# An antibody Fv against quinol monooxygenase YgiN

The target is quinol monooxygenase YgiN from *Pseudonocardia endophytica*.

Target sequence: MVARYRTAPADADDVARLLVDYAPQVRDEPGCVSFVAARSPDDPASFVLLEHYRDQSAFDQHVNSEHYAAVARDKIRPLLTERAVEFYDTVE

Starting Fv, with VH and VL each numbered sequentially: VH: QVQLQESGPGLVKPSQTLSLTCTVSAYSITGGGSWNWIRQHPGKGLEWIGYILSSGRIIYNPSLKSRVTISRDTSKNQFSLKLSSVTAADTAVYYCARNGKKGSDSSWGQGTTLTVSS VL: DIQMTQSPSSLSASVGDRVTITCRASQNILNDLAWYQQKPGKVPKPLIYSASNLQSGVPSRFSGSGSGTDFTLTISSLQPEDVATYFCHQLGSRYWTFGAGTKLELK

In silico complex, binder last:
């Protein structure tokens, strides 16, 4: 899954800090293969998240996790002026 | 567990400011989640007005943003709604509601009817 | 921002019927969808959170399914007390929206 975030300029540092707190919790999920959150060097209010889960069941466990609701939904999402998600299968 | 109760005047004249308060018990409004105002016009669906997060961050419905103010008083464990320049179109049942840290933490007040009439 | 299209707007069914109600989001909201039941003259009651999880005390004949953009509420065997209006609620963006509702009537 690829997620793209945009914030108001004043909220960008807060979102970065929240992603630093969030990322280890996602990586600790048994079904998470990798989770990388990146911030654009040219547009500090723009973020991309590269998320890889083992299968659909692993992804379902991710979106039902306590940290998804507590951090991603309740703390990060209110600060996002734009949010988009797209799903991909790995070519391998 | 979390209990929410709306209070307000019931009747307001056109052009006045509506003021509603939600009193929260059994949980602190700074303890987590979102604290919402939602309304329902007679015979119609639900309209989300806005929320205040436990952090104090406020998000408004863009269609109402120019007339709406949400605030809180943490010492009284209350949050409030003000809607300015009301018209008959603002007649509705007004609910306060919590969406908590867990998806299962959804709690609503019983609602209070507001009528805008001369 | 995110529009919710709920269908049908009204439905008549008999006791024991399987009932399905759908909501479609204008963009991907993962599982950030809830279902509410509102009986006449009552406050909306939470039924389902995170698309598929039953709220405490909700009968097992209710179920939710779907993710992304297409979501379904199912009542496996309609009971007379299920006469209500049902709403979906999206939490996929910072701005929340409700579906227009489905009025379920007993035939």
């Amino acid at each position: 899954m690829v997620a793209r975030y945009r914030t108001a300029p004043a909220d960008a540092d807060d979102v970065a800090r929240l992603l630093v707190d969030y990322a280890p919790q996602v990586r600790d999920e048994p079904g998470c293969v990798s989770f990388v959150a990146a911030r654009s060097p040219d547009d500090p209010a723009s973020f991309v998240l590269l998320e890889h889960y083992r299968d659909q069941s692993a992804f379902d466990q991710h979106v039902n996790s306590e940290h998804y609701a507590a951090v991603a939904r309740d703390k990060i999402r209110p600060l996002l002026t734009e949010r988009a998600v797209e799903f991909y299968d790995t070519v391998e | 567990q979390v209990q929410l109760q709306e209070s307000g005047p019931g009747l307001v004249k056109p052009s006045q400011t509506l003021s509603l308060t939600c009193t929260v018990s059994a949980y602190s409004i700074t303890g987590g989640g979102s604290w919402n105002w939602i309304r329902q016009h007679p015979g119609k669906g639900l309209e989300w007005i806005g929320y205040i997060l436990s952090s104090g961050r406020i998000i408004y419905n863009p269609s109402l943003k120019s007339r709406v103010t949400i605030s809180r008083d943490t010492s009284k464990n209350q949050f409030s709604l003000k809607l300015s320049s009301v018209t008959a179109a603002d007649t509705a049942v007004y609910y306060c509601a919590r969406n908590g840290k867990k998806g299962s933490d959804s709690s609503w007040g019983q609602g209070t009817t507001l009528t805008v009439s001369s | 921002d995110i529009q919710m299209t709920q269908s049908p707007s009204s439905l008549s069914a008999s006791v024991g019927d399987r009932v399905t109600i759908t909501c479609r989001a204008s963009q991907n909201i993962l599982n950030d969808l809830a279902w509410y039941q509102q009986k006449p003259g009552k406050v909306p009651k939470p039924l389902i959170y995170s698309a598929s999880n039953l709220q405490s005390g909700v009968p097992s004949r209710f179920s939710g399914s779907g993710s992304g953009t297409d979501f379904t509420l199912t009542i496996s065997s309609l009971q007379p007390e299920d006469v209500a209006t049902y709403f979906c609620h999206q939490l996929g963006s910072r701005y929340w929206t409700f579906g227009a509702g489905t009025k379920l009537e007993l035939k």

Every structure here is predicted, and every binding outcome is computed rather than measured.

## Step 1: VH Ser34 to Thr, VH Gly103 to Thr, VL Leu30 to Pro

Together these swaps are predicted to boost binding. VL Pro30 keeps leucine's contacts with target Phe59 and Phe87 and adds Val85, a nonpolar patch suited to its compact ring. VH Thr103 hydrogen-bonds to the backbone of target Val63, whereas glycine only grazed Arg73. VH Thr34 brushes target Asp74, where serine had no steady partner.

Nearby, VL Asn28 gains a hydrogen bond to the target's Val85 backbone, VL Asn31 meets target Phe59, and VL Asp32 adds a salt bridge to target Arg83. No single swap can be credited, and all three pass into the parent, the design on which the next swaps are made.

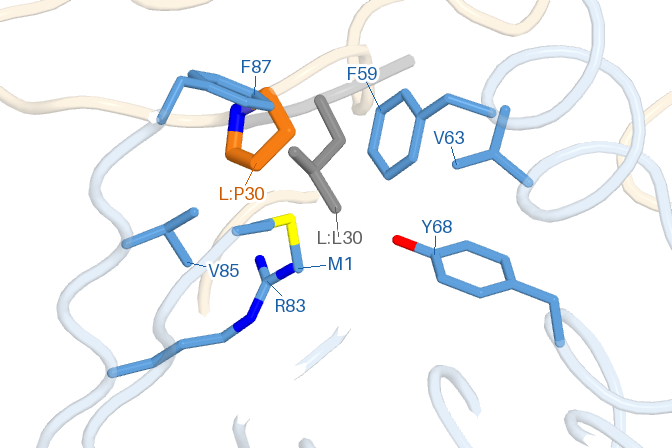
VL Leu30 to Pro, with the old side chain gray, the new one orange, and target residues including Phe59, Val85 and Phe87 blue. The close-ups each come from a single predicted structure, whose polar contacts are dashed; the description keeps to bonds found in a majority of the models.

## Step 2: VL Asn28 to Thr, VL Leu91 to Met, VL Arg94 to Glu

Computed binding goes down sharply. In the parent, VL Asn28 bonds to target Val85, the VL Leu91 backbone bonds to target Arg77, and VL Arg94 lies against target Pro78 and Thr81. The variant cannot be placed reliably, so the charge reversal is only one suspect. The parent stays.

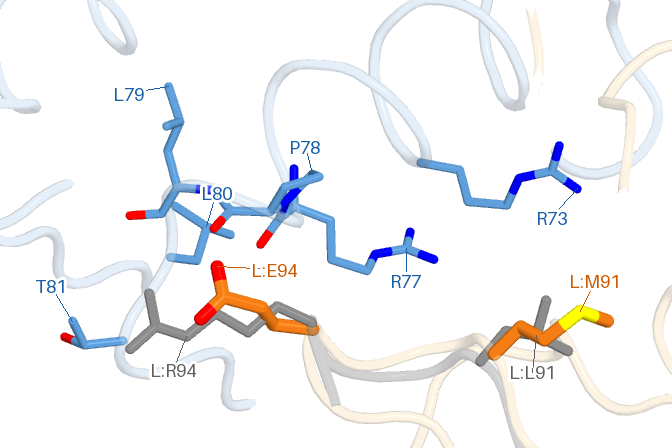
VL Arg94 to Glu and Leu91 to Met, overlaid on the parent's pose near target Arg77, Pro78 and Thr81.

## Step 3: VH Gly33 to Phe, VH Asn99 to Ala, VL Gly92 to Ile

The calculation strongly disfavors this set and finds no dependable binding geometry. The original VH residues only skim target Asp74 and Arg73, while the VL Gly92 backbone hydrogen-bonds to target Arg83. Bulky replacements for two glycines may crowd the interface or distort the loops.

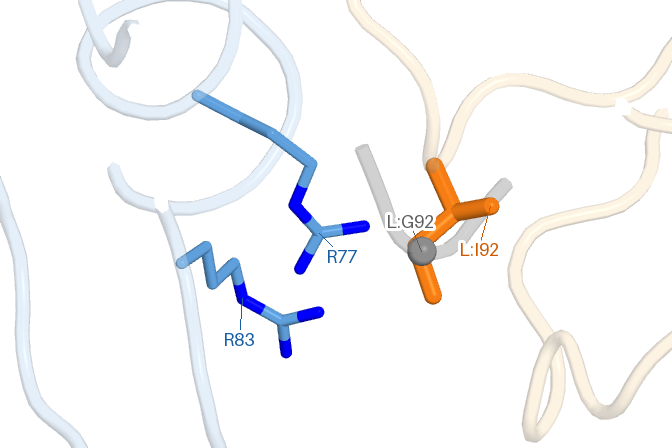
VL Gly92 to Ile beside target Arg77 and Arg83.

## Step 4: VH Lys102 to Arg, VH Thr103 to Asn, VL Asp32 to Asn

This variant comes out far behind in the prediction, its placement uncertain. The parent's VL Asp32 pairs with target Arg77 and Arg83, salt bridges that neutral asparagine cannot form. That is a plausible cause, although VH Thr103's bond to target Val63 and VH Lys102's faint contacts are also at stake.

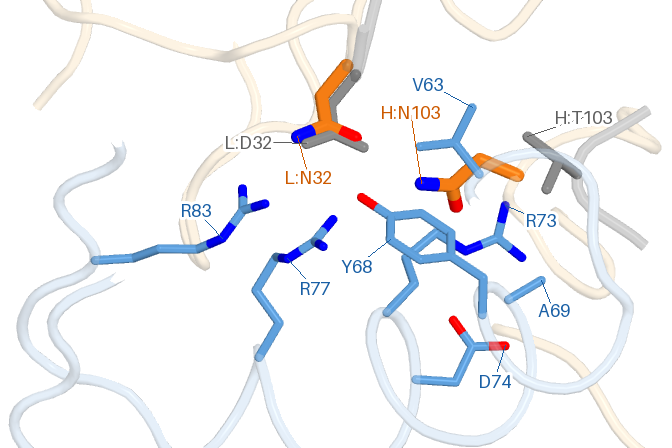
VH Thr103 to Asn and VL Asp32 to Asn, overlaid on the parent's pose near target Val63, Arg77 and Arg83.

## Step 5: VH Thr34 to Ser, VH Gly100 to Ser, VL Gly92 to Asp

These swaps are predicted to diminish binding greatly, and no convincing complex emerges. In the parent, VH Gly100 and VL Gly92 bond through their backbones to target Arg73 and Arg83, respectively. An aspartate near arginines looks complementary, but added side chains may disturb these close approaches.

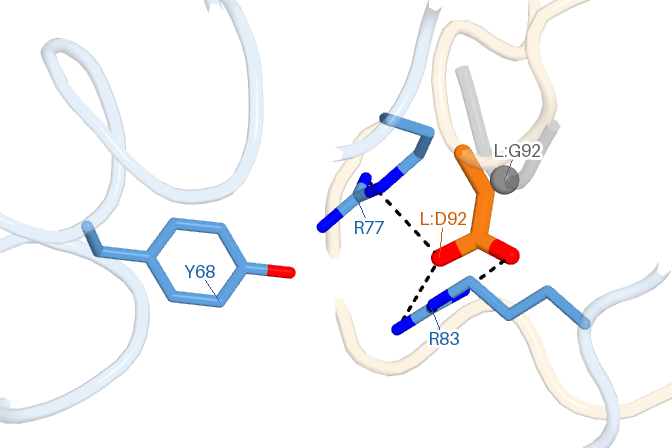
VL Gly92 to Asp with target Tyr68, Arg77 and Arg83.

## Step 6: VH Tyr51 to Pro, VH Gly100 to Ile, VH Thr103 to Ile

The combination is computed to be highly unfavorable. It removes a tyrosine resting on target Pro78, enlarges the glycine bonded to Arg73, and takes the hydroxyl from the residue bonded to Val63. With no trustworthy pose, these effects cannot be separated.

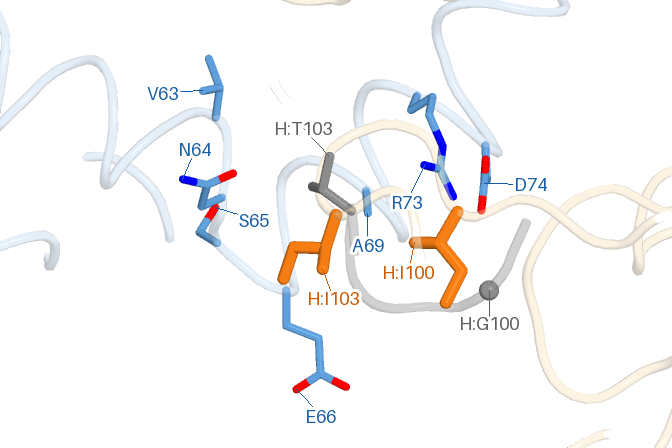
VH Thr103 to Ile and Gly100 to Ile, overlaid on the parent's pose near target Val63 and Arg73.

## Step 7: VH Gly100 to Ser

With this serine alone, computed binding goes down steeply and the docking becomes uncertain. The backbone bond to target Arg73 probably depends on a tight fit or a loop shape that favors glycine. This swap could account for step 5 by itself, so the effect of VL Asp92 there remains unknown.

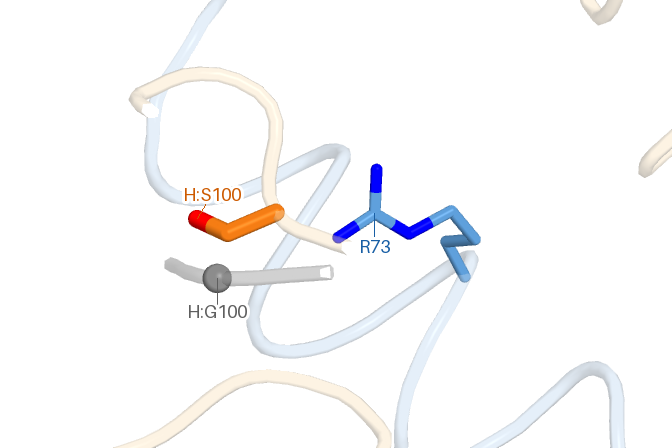
VH Gly100 to Ser beside target Arg73.

## Step 8: VH Ile59 to Val

Valine comes out behind in the prediction. Isoleucine sits against the ring of target Pro78, which valine, one carbon smaller, scarcely reaches. The lost nonpolar contact is the likely cost, and isoleucine stays.

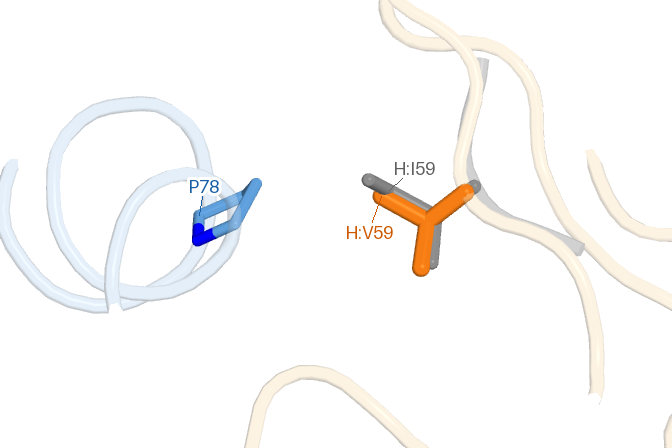
VH Ile59 to Val beside target Pro78.

## Step 9: VL Asp32 to Ser

Serine is strongly disfavored by the calculation, which no longer settles on a pose. Aspartate hydrogen-bonds to target Tyr68 and bridges Arg77 and Arg83, whereas serine is shorter and uncharged. Together with step 4, this suggests that the arginine pair needs a negative partner.

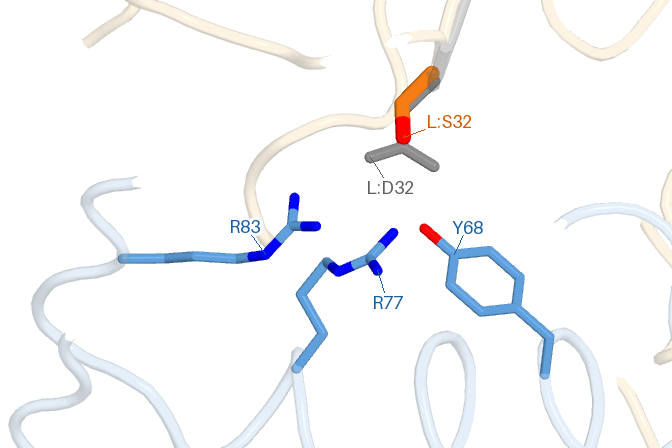
VL Asp32 to Ser, overlaid on the parent's pose with target Tyr68, Arg77 and Arg83.

## Step 10: VL Arg94 to Tyr

Tyrosine is predicted to diminish binding severely. Arginine lies along target Pro78 and Thr81 without a salt bridge, so its long, flexible shape may matter. A rigid ring might fit poorly, but the variant's contacts are too uncertain to tell. The parent is still that of step 1.

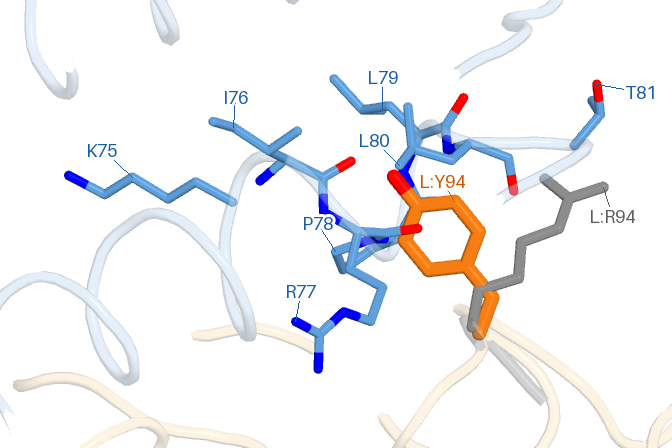
VL Arg94 to Tyr, overlaid on the parent's pose near target Pro78, Leu80 and Thr81.

## Step 11: VL Ser93 to Phe

Computed binding goes up with phenylalanine. Serine only brushes target Arg77, while the aromatic ring spreads across Leu80, Thr81, Glu82 and Arg83. Even polar residues offer carbon surfaces for packing, and covering them probably explains the gain. VL Phe93 joins the parent.

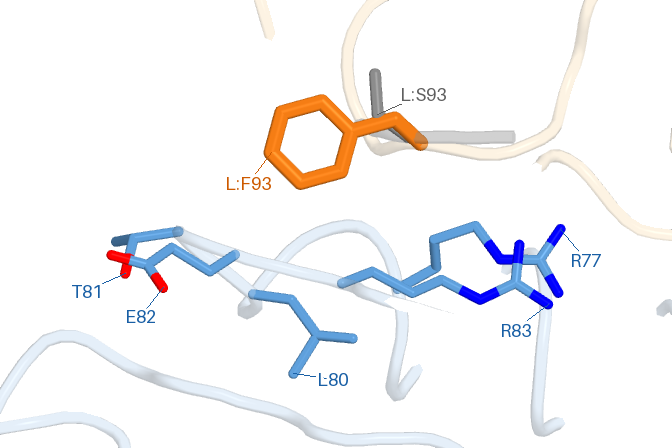
VL Ser93 to Phe with target Arg77 and Leu80 through Arg83.

## Step 12: VL Gln27 to Glu

Glutamate is computed to be unfavorable and is not kept. Both side chains merely graze target Arg83, and the new charge forms no salt bridge. The contacts do not explain the decline.

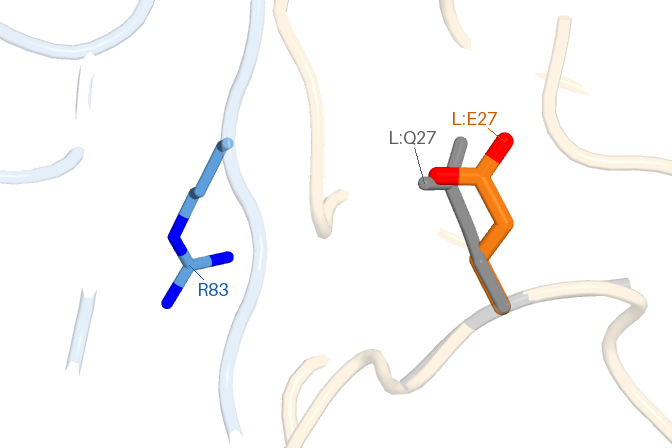
VL Gln27 to Glu near target Arg83.

## Step 13: VH Lys101 to His, VL Leu91 to Phe, VL Phe93 to Leu

The trio comes out far behind in the prediction. VH His101 remains as peripheral as lysine, and VL Phe91 keeps the backbone bond to target Arg77 while adding contact with Arg73. VL Leu93, however, retains only target Arg83 from the stretch that phenylalanine covered.

VL Asp32 also loses its packing against target Tyr68, and VL Arg94 its hydrogen bond to the target's Leu80 backbone. These losses plausibly outweigh the new contact, though no swap is isolated.

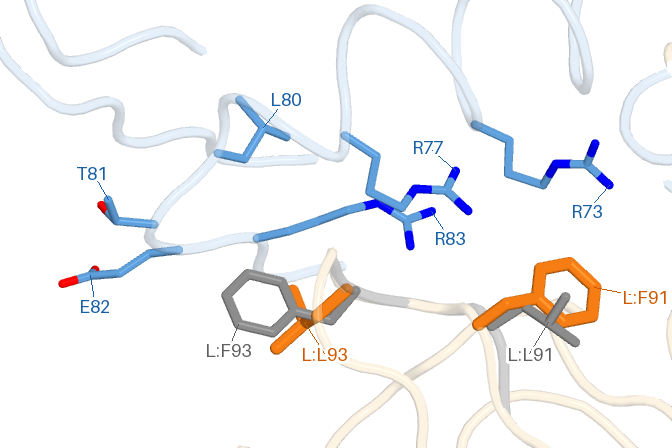
VL Phe93 to Leu and Leu91 to Phe with target Arg73, Arg77 and Leu80 through Arg83.

## Step 14: VL Ser50 to Gln, VL Asn53 to Ser, VL Arg94 to Glu

The calculation heavily disfavors these swaps and yields no reliable complex. In the parent, VL Ser50 and Asn53 both hydrogen-bond to target Asn64, and the latter also to Asp60, so changing their lengths may break the network. VL Glu94 recurs from step 2, again in company that obscures its share.

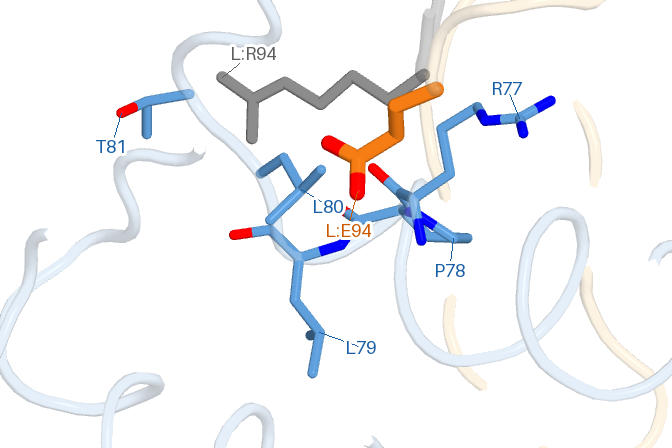
VL Arg94 to Glu, overlaid on the parent's pose near target Pro78, Leu80 and Thr81.

## Step 15: VL Asn28 to Ser

Serine leaves computed binding about level. It preserves both the backbone hydrogen bond and the packing at target Val85, giving up only a contact with Phe87 that appears dispensable. The parent keeps asparagine.

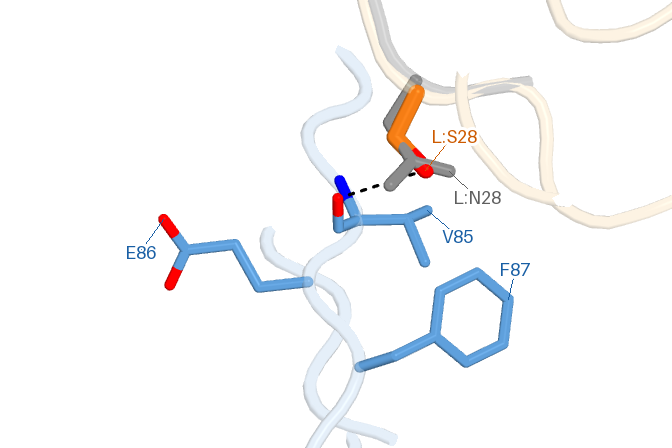
VL Asn28 to Ser with target Val85, Glu86 and Phe87.

## Step 16: VL Asn31 to Leu

Leucine is favored by the calculation. It keeps asparagine's contacts with target Phe59 and Val63 and extends to Asp60. A hydrocarbon side chain probably suits the first two better than an amide does. Elsewhere, VL Ser67 meets target Phe87, while VH Arg57 loses its salt bridge to target Asp11. VL Leu31 is carried forward.

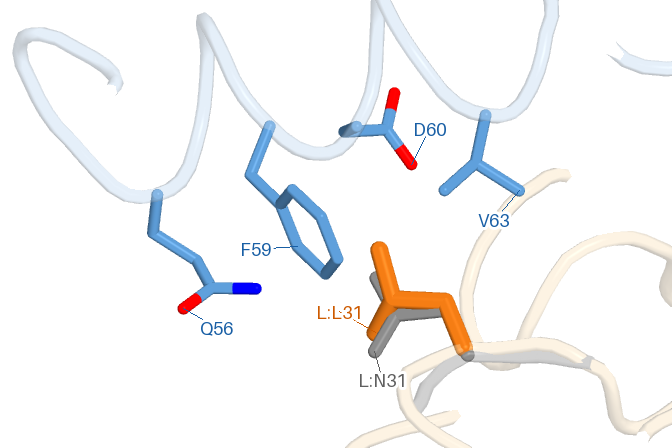
VL Asn31 to Leu with target Gln56, Phe59, Asp60 and Val63.

## Step 17: VL Trp96 to Phe

Phenylalanine comes out roughly even in the prediction. The smaller ring loses tryptophan's contact with target Arg73, while VH Arg57 regains its salt bridge to target Asp11. The two changes may offset each other, or both may matter little. Tryptophan stays.

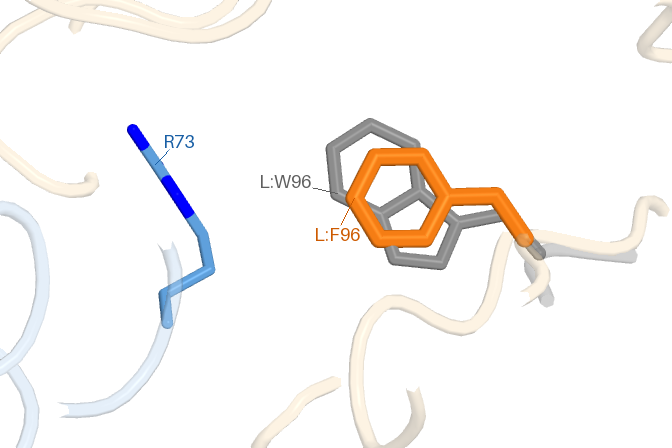
VL Trp96 to Phe near target Arg73.

## What this target wants from a binder

The best design is that of step 16, which comes out far ahead of the start in the prediction. It carries VH Thr34 and Thr103 with VL Pro30, Leu31 and Phe93.

Final Fv: VH: QVQLQESGPGLVKPSQTLSLTCTVSAYSITGGGTWNWIRQHPGKGLEWIGYILSSGRIIYNPSLKSRVTISRDTSKNQFSLKLSSVTAADTAVYYCARNGKKTSDSSWGQGTTLTVSS VL: DIQMTQSPSSLSASVGDRVTITCRASQNIPLDLAWYQQKPGKVPKPLIYSASNLQSGVPSRFSGSGSGTDFTLTISSLQPEDVATYFCHQLGFRYWTFGAGTKLELK

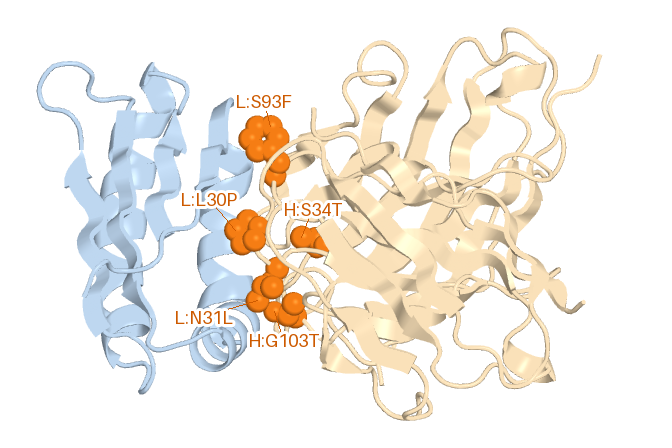
The final complex, with the target pale blue, the binder pale orange, and side chains that differ from the start as orange spheres.

The predictions favor a polar anchor supported by nonpolar packing. VL Asp32 supplies the negative charge for target Arg77 and Arg83 and also bonds to Tyr68. The backbones of VH Asn99 and Gly100 engage target Arg73, while those of VL Leu91 and Gly92 engage target Arg77 and Arg83.

Around this anchor, the favored design places VL Pro30 and Leu31 on the target's Phe59, Val63, Val85 and Phe87 surface, an aromatic ring at VL position 93 across target Leu80 to Arg83, and the full length of VH Ile59 on target Pro78. VL Arg94 adds a long, flexible side chain beside that proline. Small polar residues supply further hydrogen bonds: VH Thr103, VL Ser50, VL Asn53, and either asparagine or serine at VL position 28.

The single swaps argue against serine at VH Gly100 or VL Asp32, a shorter side chain at VH Ile59, tyrosine at VL Arg94, and glutamate at VL Gln27. Computed binding benefits most clearly from adding nonpolar surface at VL positions 31 and 93 while leaving the partners of the target's arginines in place.